The starting design is a 69-residue helical minibinder that lays its second and third helices against KpsF/GutQ from Gammaproteobacteria. All structures and outcomes here are computed rather than measured, so every statement about binding is a prediction.

Target: MPPASSTTAALVMGDALAVALLDARGFTAEDFAFSHPGGALGRRLLLKVENVMHSGESLPSVQRGTLLRDALLEMTRKGLGMTAIVEADGTLAGIFTDGDLRRTLDRPVDIRQTIIDEVMTLHGKTAHAEMLAAEALKIMEDNKISALVVVDQNDRPVGAFNLQDLLRAGVM

Starting design: MSEELREEIRRRLREFLEENAGAGTYVILRNLPILYRQFPGVSKRSFLKIFWEVVNEFEEEEEEEEASQ

The two are predicted to dock like this:
Amino acid sequence: MPPASSTTAALVMGDALAVALLDARGFTAEDFAFSHPGGALGRRLLLKVENVMHSGESLPSVQRGTLLRDALLEMTRKGLGMTAIVEADGTLAGIFTDGDLRRTLDRPVDIRQTIIDEVMTLHGKTAHAEMLAAEALKIMEDNKISALVVVDQNDRPVGAFNLQDLLRAGVM
Amino acid sequence: MSEELREEIRRRLREFLEENAGAGTYVILRNLPILYRQFPGVSKRSFLKIFWEVVNEFEEEEEEEEASQ
């Protein structure tokens, strides 16, 4: 028969993990699953990433190997201050933002010869459609980033948004 | 939980929302866990249930006569 001390140790471990997750994430969409908002404030508190993101033809996206010049045109056309970069199979390869552009242009660069792969951010933070918008903003604040790509379960971009989108939605 | 504790949580949540209702929802949701941690022993679910009751009361302010029934 297992000793009672192993059950006690498991309970203490669970409590410590729960506190750490609350500190790192705050309250999540799952924490609010039983909520029934009756008005505008409640609905704004529960806004999800999918409710604020740009998708479809509004999603800024280029493929690997795209010239920096053409990535900049995509960024301007879509107006979000960023673009996703995708692999041939559609999975996310990276992100390029106005911040990345500013850093790139601090030095001489030929935008007609540089490919986006050379200057994009690898392993950037992403969001998922079912996240609370406030959860996503916490990620952005903690990582000092101004835009996020939204990916599905297969790491394929399905949307994007920036701080201005969150401001317009009343999140900020 | 005791009724006294429940009413204290409600009072603190009402005060919290009055101070923050004009802010973006991020400010509210970012600081809510900080308030929750001031009530050790209260489950997350119980705390959030009370939170939503208070939020709904705020949104019914222009219908105070109905809230008194």

At the head of helix 2, binder T25 and Y26 make backbone hydrogen bonds to the target's tail, at G170 and V171. Binder I28, L29, L32, L48, F51 and W52 cover a hydrophobic patch formed by target F27, F32 and L45. Around the rim, binder R30, R37 and K44 pair with target E141, D23 and D31, respectively. This is the first working design, and it stays in place until a step improves on it.

I28T+Y36P likely disfavors complex formation, and strongly. Binder I28 rests on target L45, and Y36 on target L22 and F27; the variant finds no reliable placement. Threonine offers less nonpolar surface and proline can disrupt helix 2, so either could be responsible.

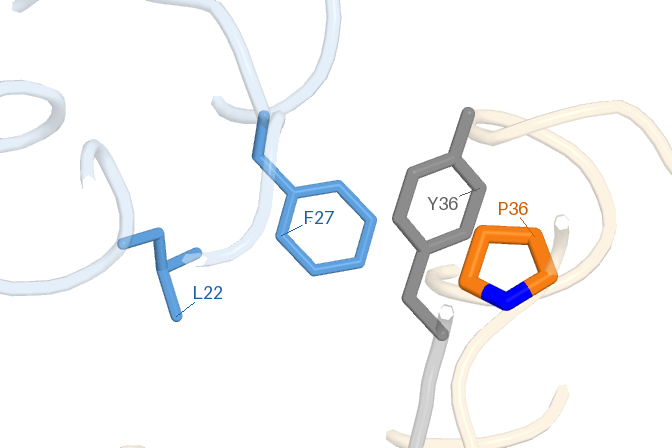
Y36P beside target L22 and F27, with the old side chain gray, the new one orange and target residues blue. In every panel, a dashed line is a polar contact in that particular model; some don't hold up in repeat predictions, and the text doesn't count them.

Y26D+N56H versus the working design: the predicted advantage goes to the working design. Binder Y26 lies across target A134, L137, K138 and V171 and hydrogen-bonds to E141, while N56 only grazes the target's H36–G38 loop. The variant's position is uncertain, but losing the ring and putting an acid near target E141 seems the likelier cost.

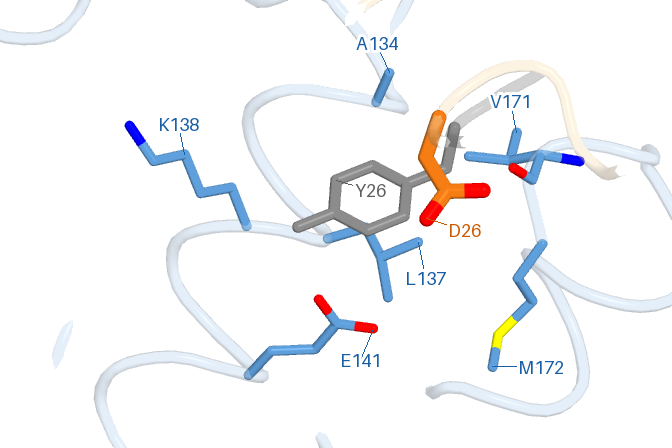
Y26D with target A134, L137, K138, E141 and V171.

Against the working design, G24F+R30K likely ties on binding and is not kept. The new phenylalanine leans on target M172, which glycine hardly reached, and lysine preserves the salt bridge to target E141. Binder T25 loses its backbone bond to target V171, which may offset the added packing.

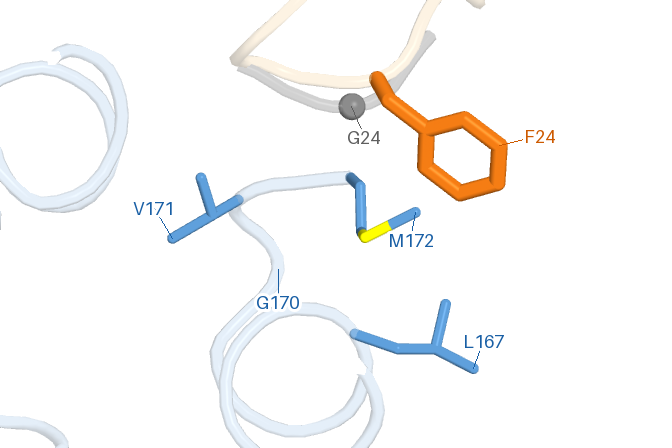
G24F with target L167, G170, V171 and M172.

Predicted affinity after L32K stands far below that of the working design. The leucine sits against target F27, and with lysine the model cannot settle on a complex. Burying a charge against this aromatic patch is presumably too costly.

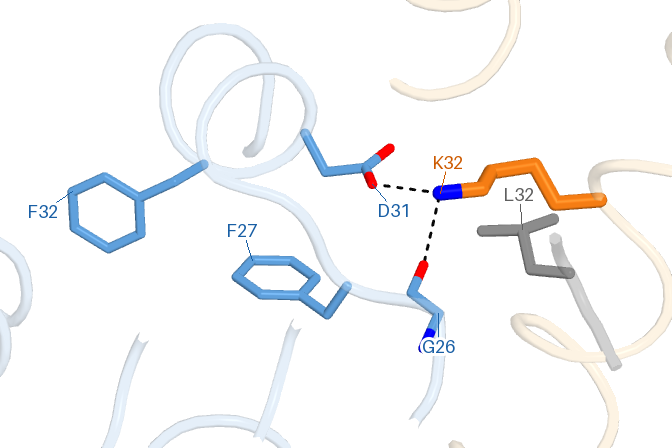
L32K with target G26, F27, D31 and F32.

The T25S+L29Y variant is a keeper, predicted to bind better, and becomes the working design. Serine retains threonine's backbone bonds and its contacts with target R44 and L45. Where leucine touched target F32, L45 and A134, tyrosine reaches L132, A134 and E135. Binder L32 also picks up target F32, although binder R37 loses its salt bridge. The larger ring may fill the space better, but neither mutation is tested alone.

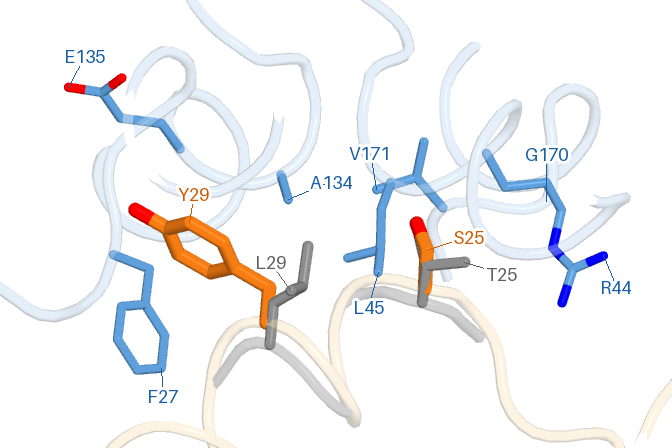
T25S+L29Y with target F27, R44, L45, A134, E135, G170 and V171.

It would seem that S25L+L48W leaves predicted affinity much lower. Binder S25 is tucked between target R44, L45 and the tail, and L48 meets target F27, D31 and F32. No dependable complex emerges, perhaps because both mutations add bulk where the surfaces already meet.

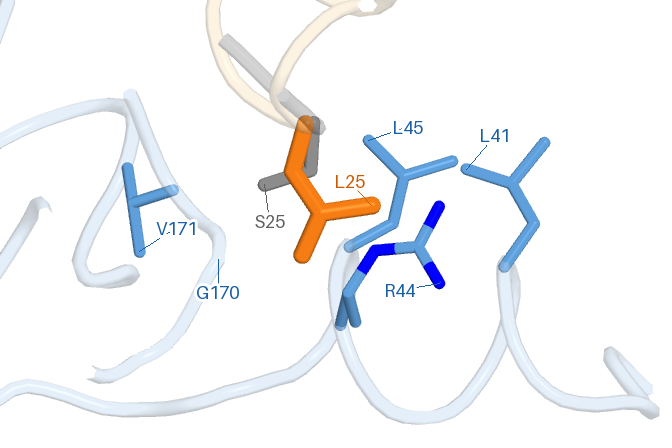
S25L laid onto the earlier design's pose, with target L41, R44, L45, G170 and V171.

Y26R+K44M likely weighs heavily against complex formation. Arginine forms a salt bridge with target E141 but keeps only L137 of the tyrosine's packing partners, and binder R30 loses its own bridge to E141. Methionine gives up lysine's bonds to target G26 and D31, and the binder shifts. The new ion pair apparently cannot repay these losses.

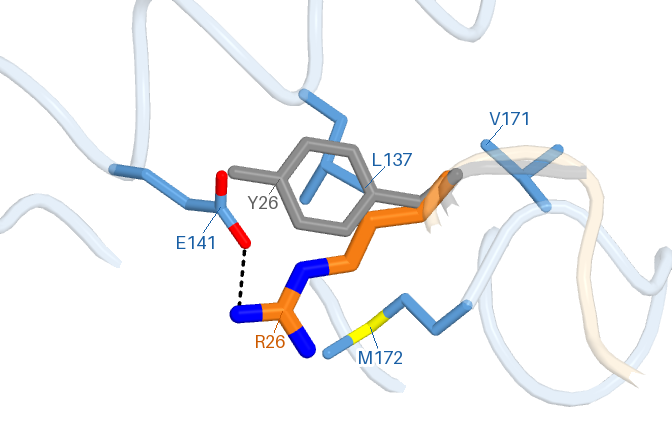
Y26R with target L137, E141, V171 and M172, the old binder laid onto the new pose.

Comparing L48V with the working design, predicted binding favors the working design. Valine still touches target F27 and F32 but no longer D31, and binder K44 and W52 each lose a hydrogen bond to the target backbone. In this setting, the shorter side chain seems to unsettle its neighbours.

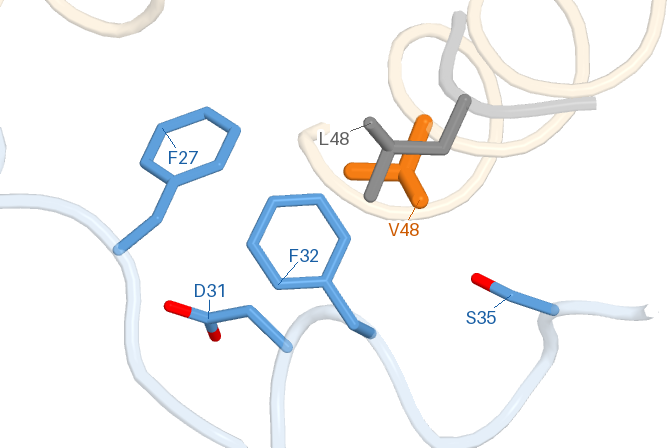
L48V with target F27, D31, F32 and S35.

Against the working design, S25D likely loses on binding by a wide margin. Serine lies against target R44 and L45 while its backbone bonds to G170 and V171; with aspartate, no convincing placement remains. Despite the nearby arginine, a carboxylate is probably poorly solvated in so close a space.

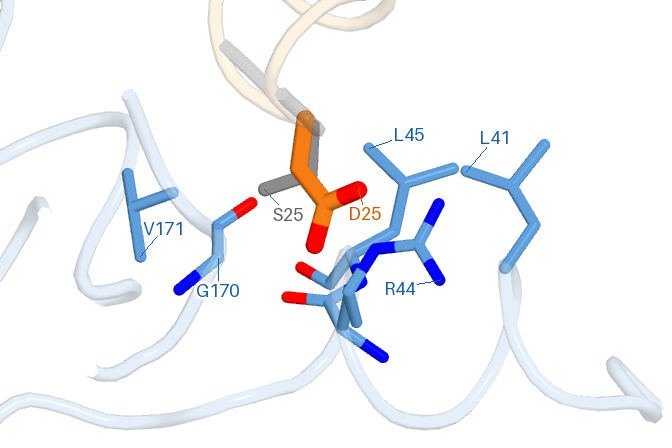
S25D laid onto the earlier design's pose, with target L41, R44, L45, G170 and V171.

Expected affinity after S25G+Y26F falls well below that of the working design. Glycine loses the packing on target R44 and L45 and the backbone bond to G170. Phenylalanine keeps the ring's packing but cannot hydrogen-bond to target E141. A floppier helix start and the missing hydroxyl may both contribute.

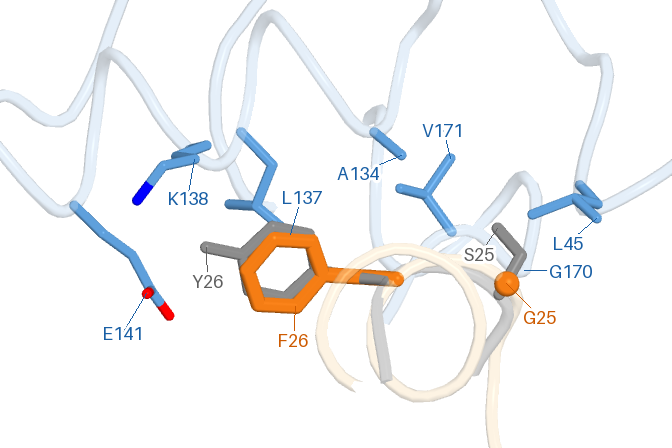
S25G+Y26F with target L45, A134, L137, K138, E141, G170 and V171.

The Y29G+V55S variant is one to drop, with far weaker predicted binding. It removes the ring that covers target L132, A134 and E135 and makes the side chain against target L41 polar. The model cannot place it with confidence, and glycine may also destabilize helix 2.

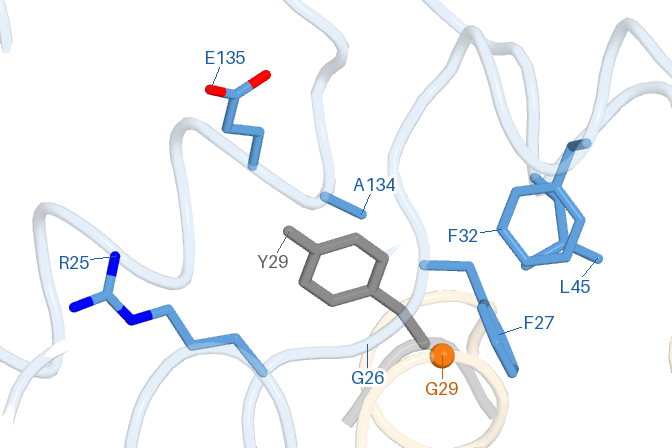
Y29G with target F27, F32, L45, A134 and E135.

P33M would seem to leave predicted affinity higher, and it is carried forward. Methionine touches the same target residues as proline, G26 and F27, but the binder settles differently. The backbones of binder A21 and A23 now bond to target R44, and binder Y29 bonds to the backbone of target L45, while the R30 salt bridge is lost. Removing a mid-helix proline plausibly lets helix 2 seat better.

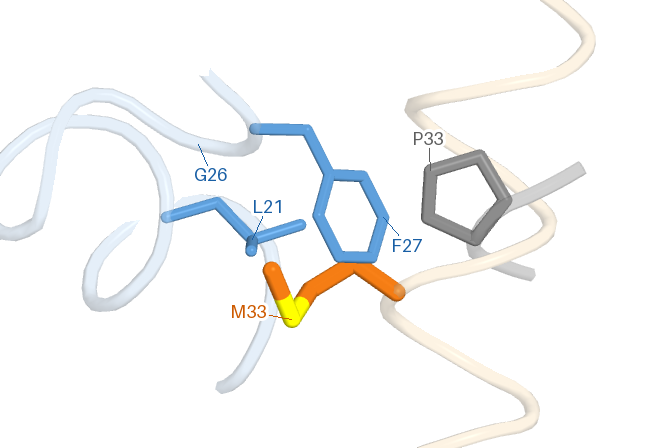
P33M with target L21, G26 and F27.

R37K+E59D likely favors complex formation and joins the working design. Neither arginine nor lysine holds a lasting contact at this stage. Aspartate keeps glutamate's hydrogen bonds to the backbone of target L41 and G42, though not those to G39 and A40, and binder L17 gains packing on target L41. An acid suits the exposed amides at the start of this target helix, but the contacts do not clearly explain the gain.

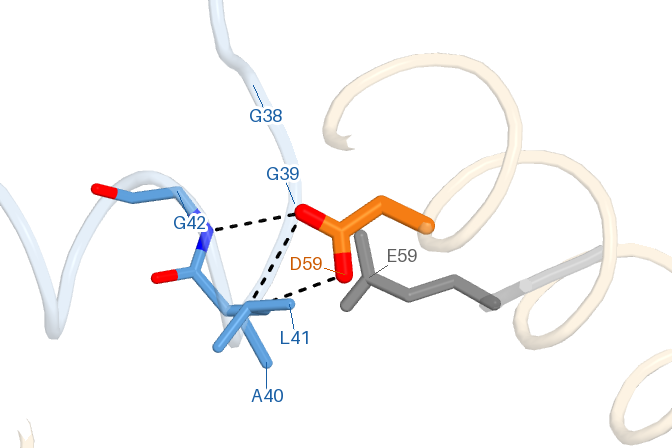
E59D with target G38, G39, A40, L41 and G42.

Y26L+W52K versus the working design: a large predicted advantage to the working design. Leucine loses the tyrosine's hydrogen bond to target E141 and some of its packing. Tryptophan by now covers target F27, L45 and L46, whereas lysine merely brushes F34 and S35. The binder shifts, probably for want of nonpolar surface at these sites.

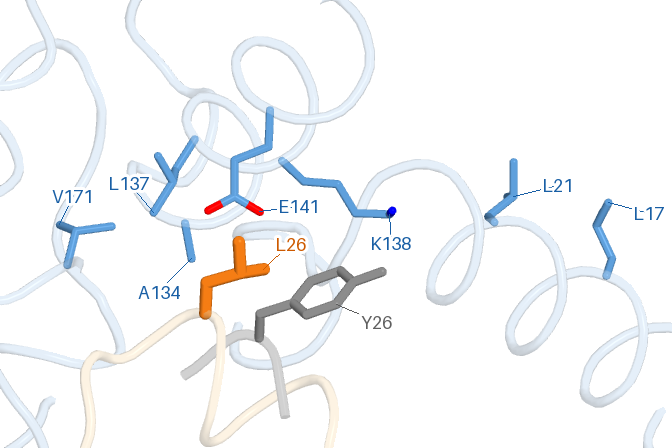
Y26L with target L17, L21, A134, L137, K138, E141 and V171.

Against the working design, L48V+W52F likely wins on binding and takes its place. Binder L48 has drifted out of steady contact, but in the new pose valine meets target F27, D31 and F32. Phenylalanine leaves target F27 and nestles among F32, S35, H36, P37, G42, L45 and L46. Binder Y29 and L32 also gain target F27, while Y26 loses its hydrogen bond to target E141. Since L48V alone lost earlier, its value appears to depend on context, perhaps the smaller ring beside it or the intervening mutations.

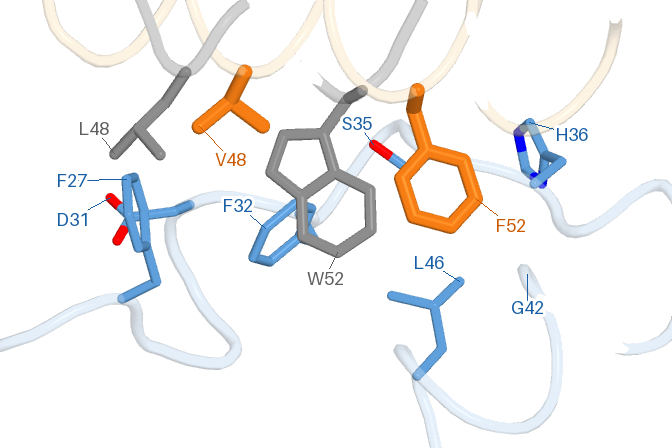
L48V+W52F with target F27, D31, F32, S35, H36, G42 and L46.

Modelled affinity after A21E+V55F sits far below that of the working design. Binder A21 bonds to target R44 through its backbone, and V55 fits against target L41 and L45. The variant has no trustworthy pose; the ring may crowd those leucines, though the glutamate could share the blame.

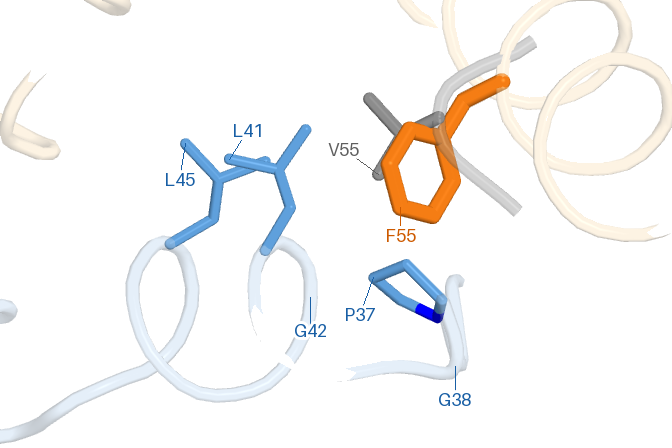
V55F with target P37, G38, L41, G42 and L45.

The F52V variant brings no real gain or loss in predicted binding, so phenylalanine stays. Valine keeps target F32 and S35 and adds F34, but gives up the ring's other partners, and binder N56 loses its bonds to the backbone of target H36 and G38. The contacts do not explain the tie, which suggests that a ring is not essential here.

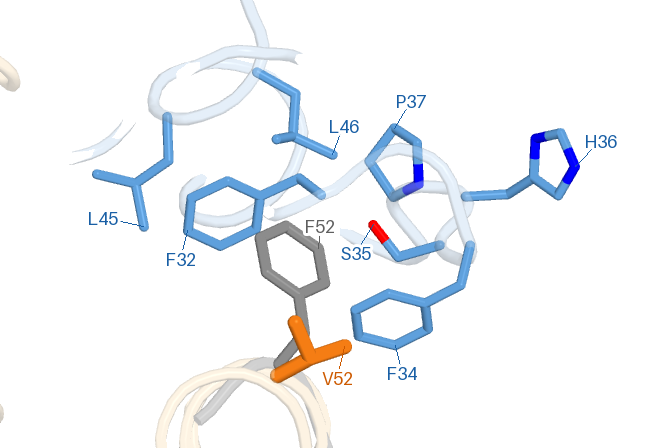
F52V with target F32, F34, S35, H36, P37, L45 and L46.

The best design overall carries T25S+L29Y+P33M+R37K+L48V+W52F+E59D. It is predicted to bind far better than the start, with a confidently modelled interface.

Final design: MSEELREEIRRRLREFLEENAGAGSYVIYRNLMILYKQFPGVSKRSFVKIFFEVVNEFDEEEEEEEASQ

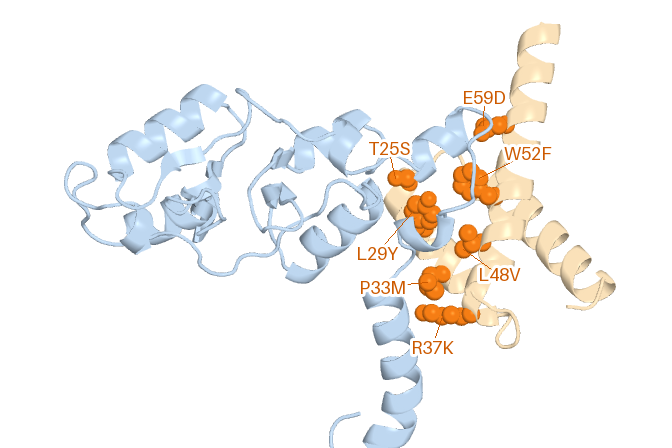
The whole final complex, with the target pale blue, the binder pale orange and side chains that differ from the start as orange spheres.

The predictions favor a binder that covers target F27, F32, L41 and L45 with well-fitted nonpolar side chains: I28, L32, V48, F51 and V55, with phenylalanine or valine at binder position 52. They favor a small, neutral residue such as serine at binder 25, where the backbone pairs with the target's tail, and methionine over proline at 33. Binder Y29 spans target F27, L45 and A134, and Y26 covers target L137, K138 and E141; every variant replacing Y26 fares worse, though each carries a second mutation.

Charges sit best at the rim, with binder K37 and K44 facing target D23 and D31, and D59 capping the target helix at L41 and G42. The clearest things to avoid are lysine at binder 32 and aspartate at 25. Paired mutations also caution against extra bulk at binder 25, 48 or 55, glycine or proline in helix 2, and lysine at 52.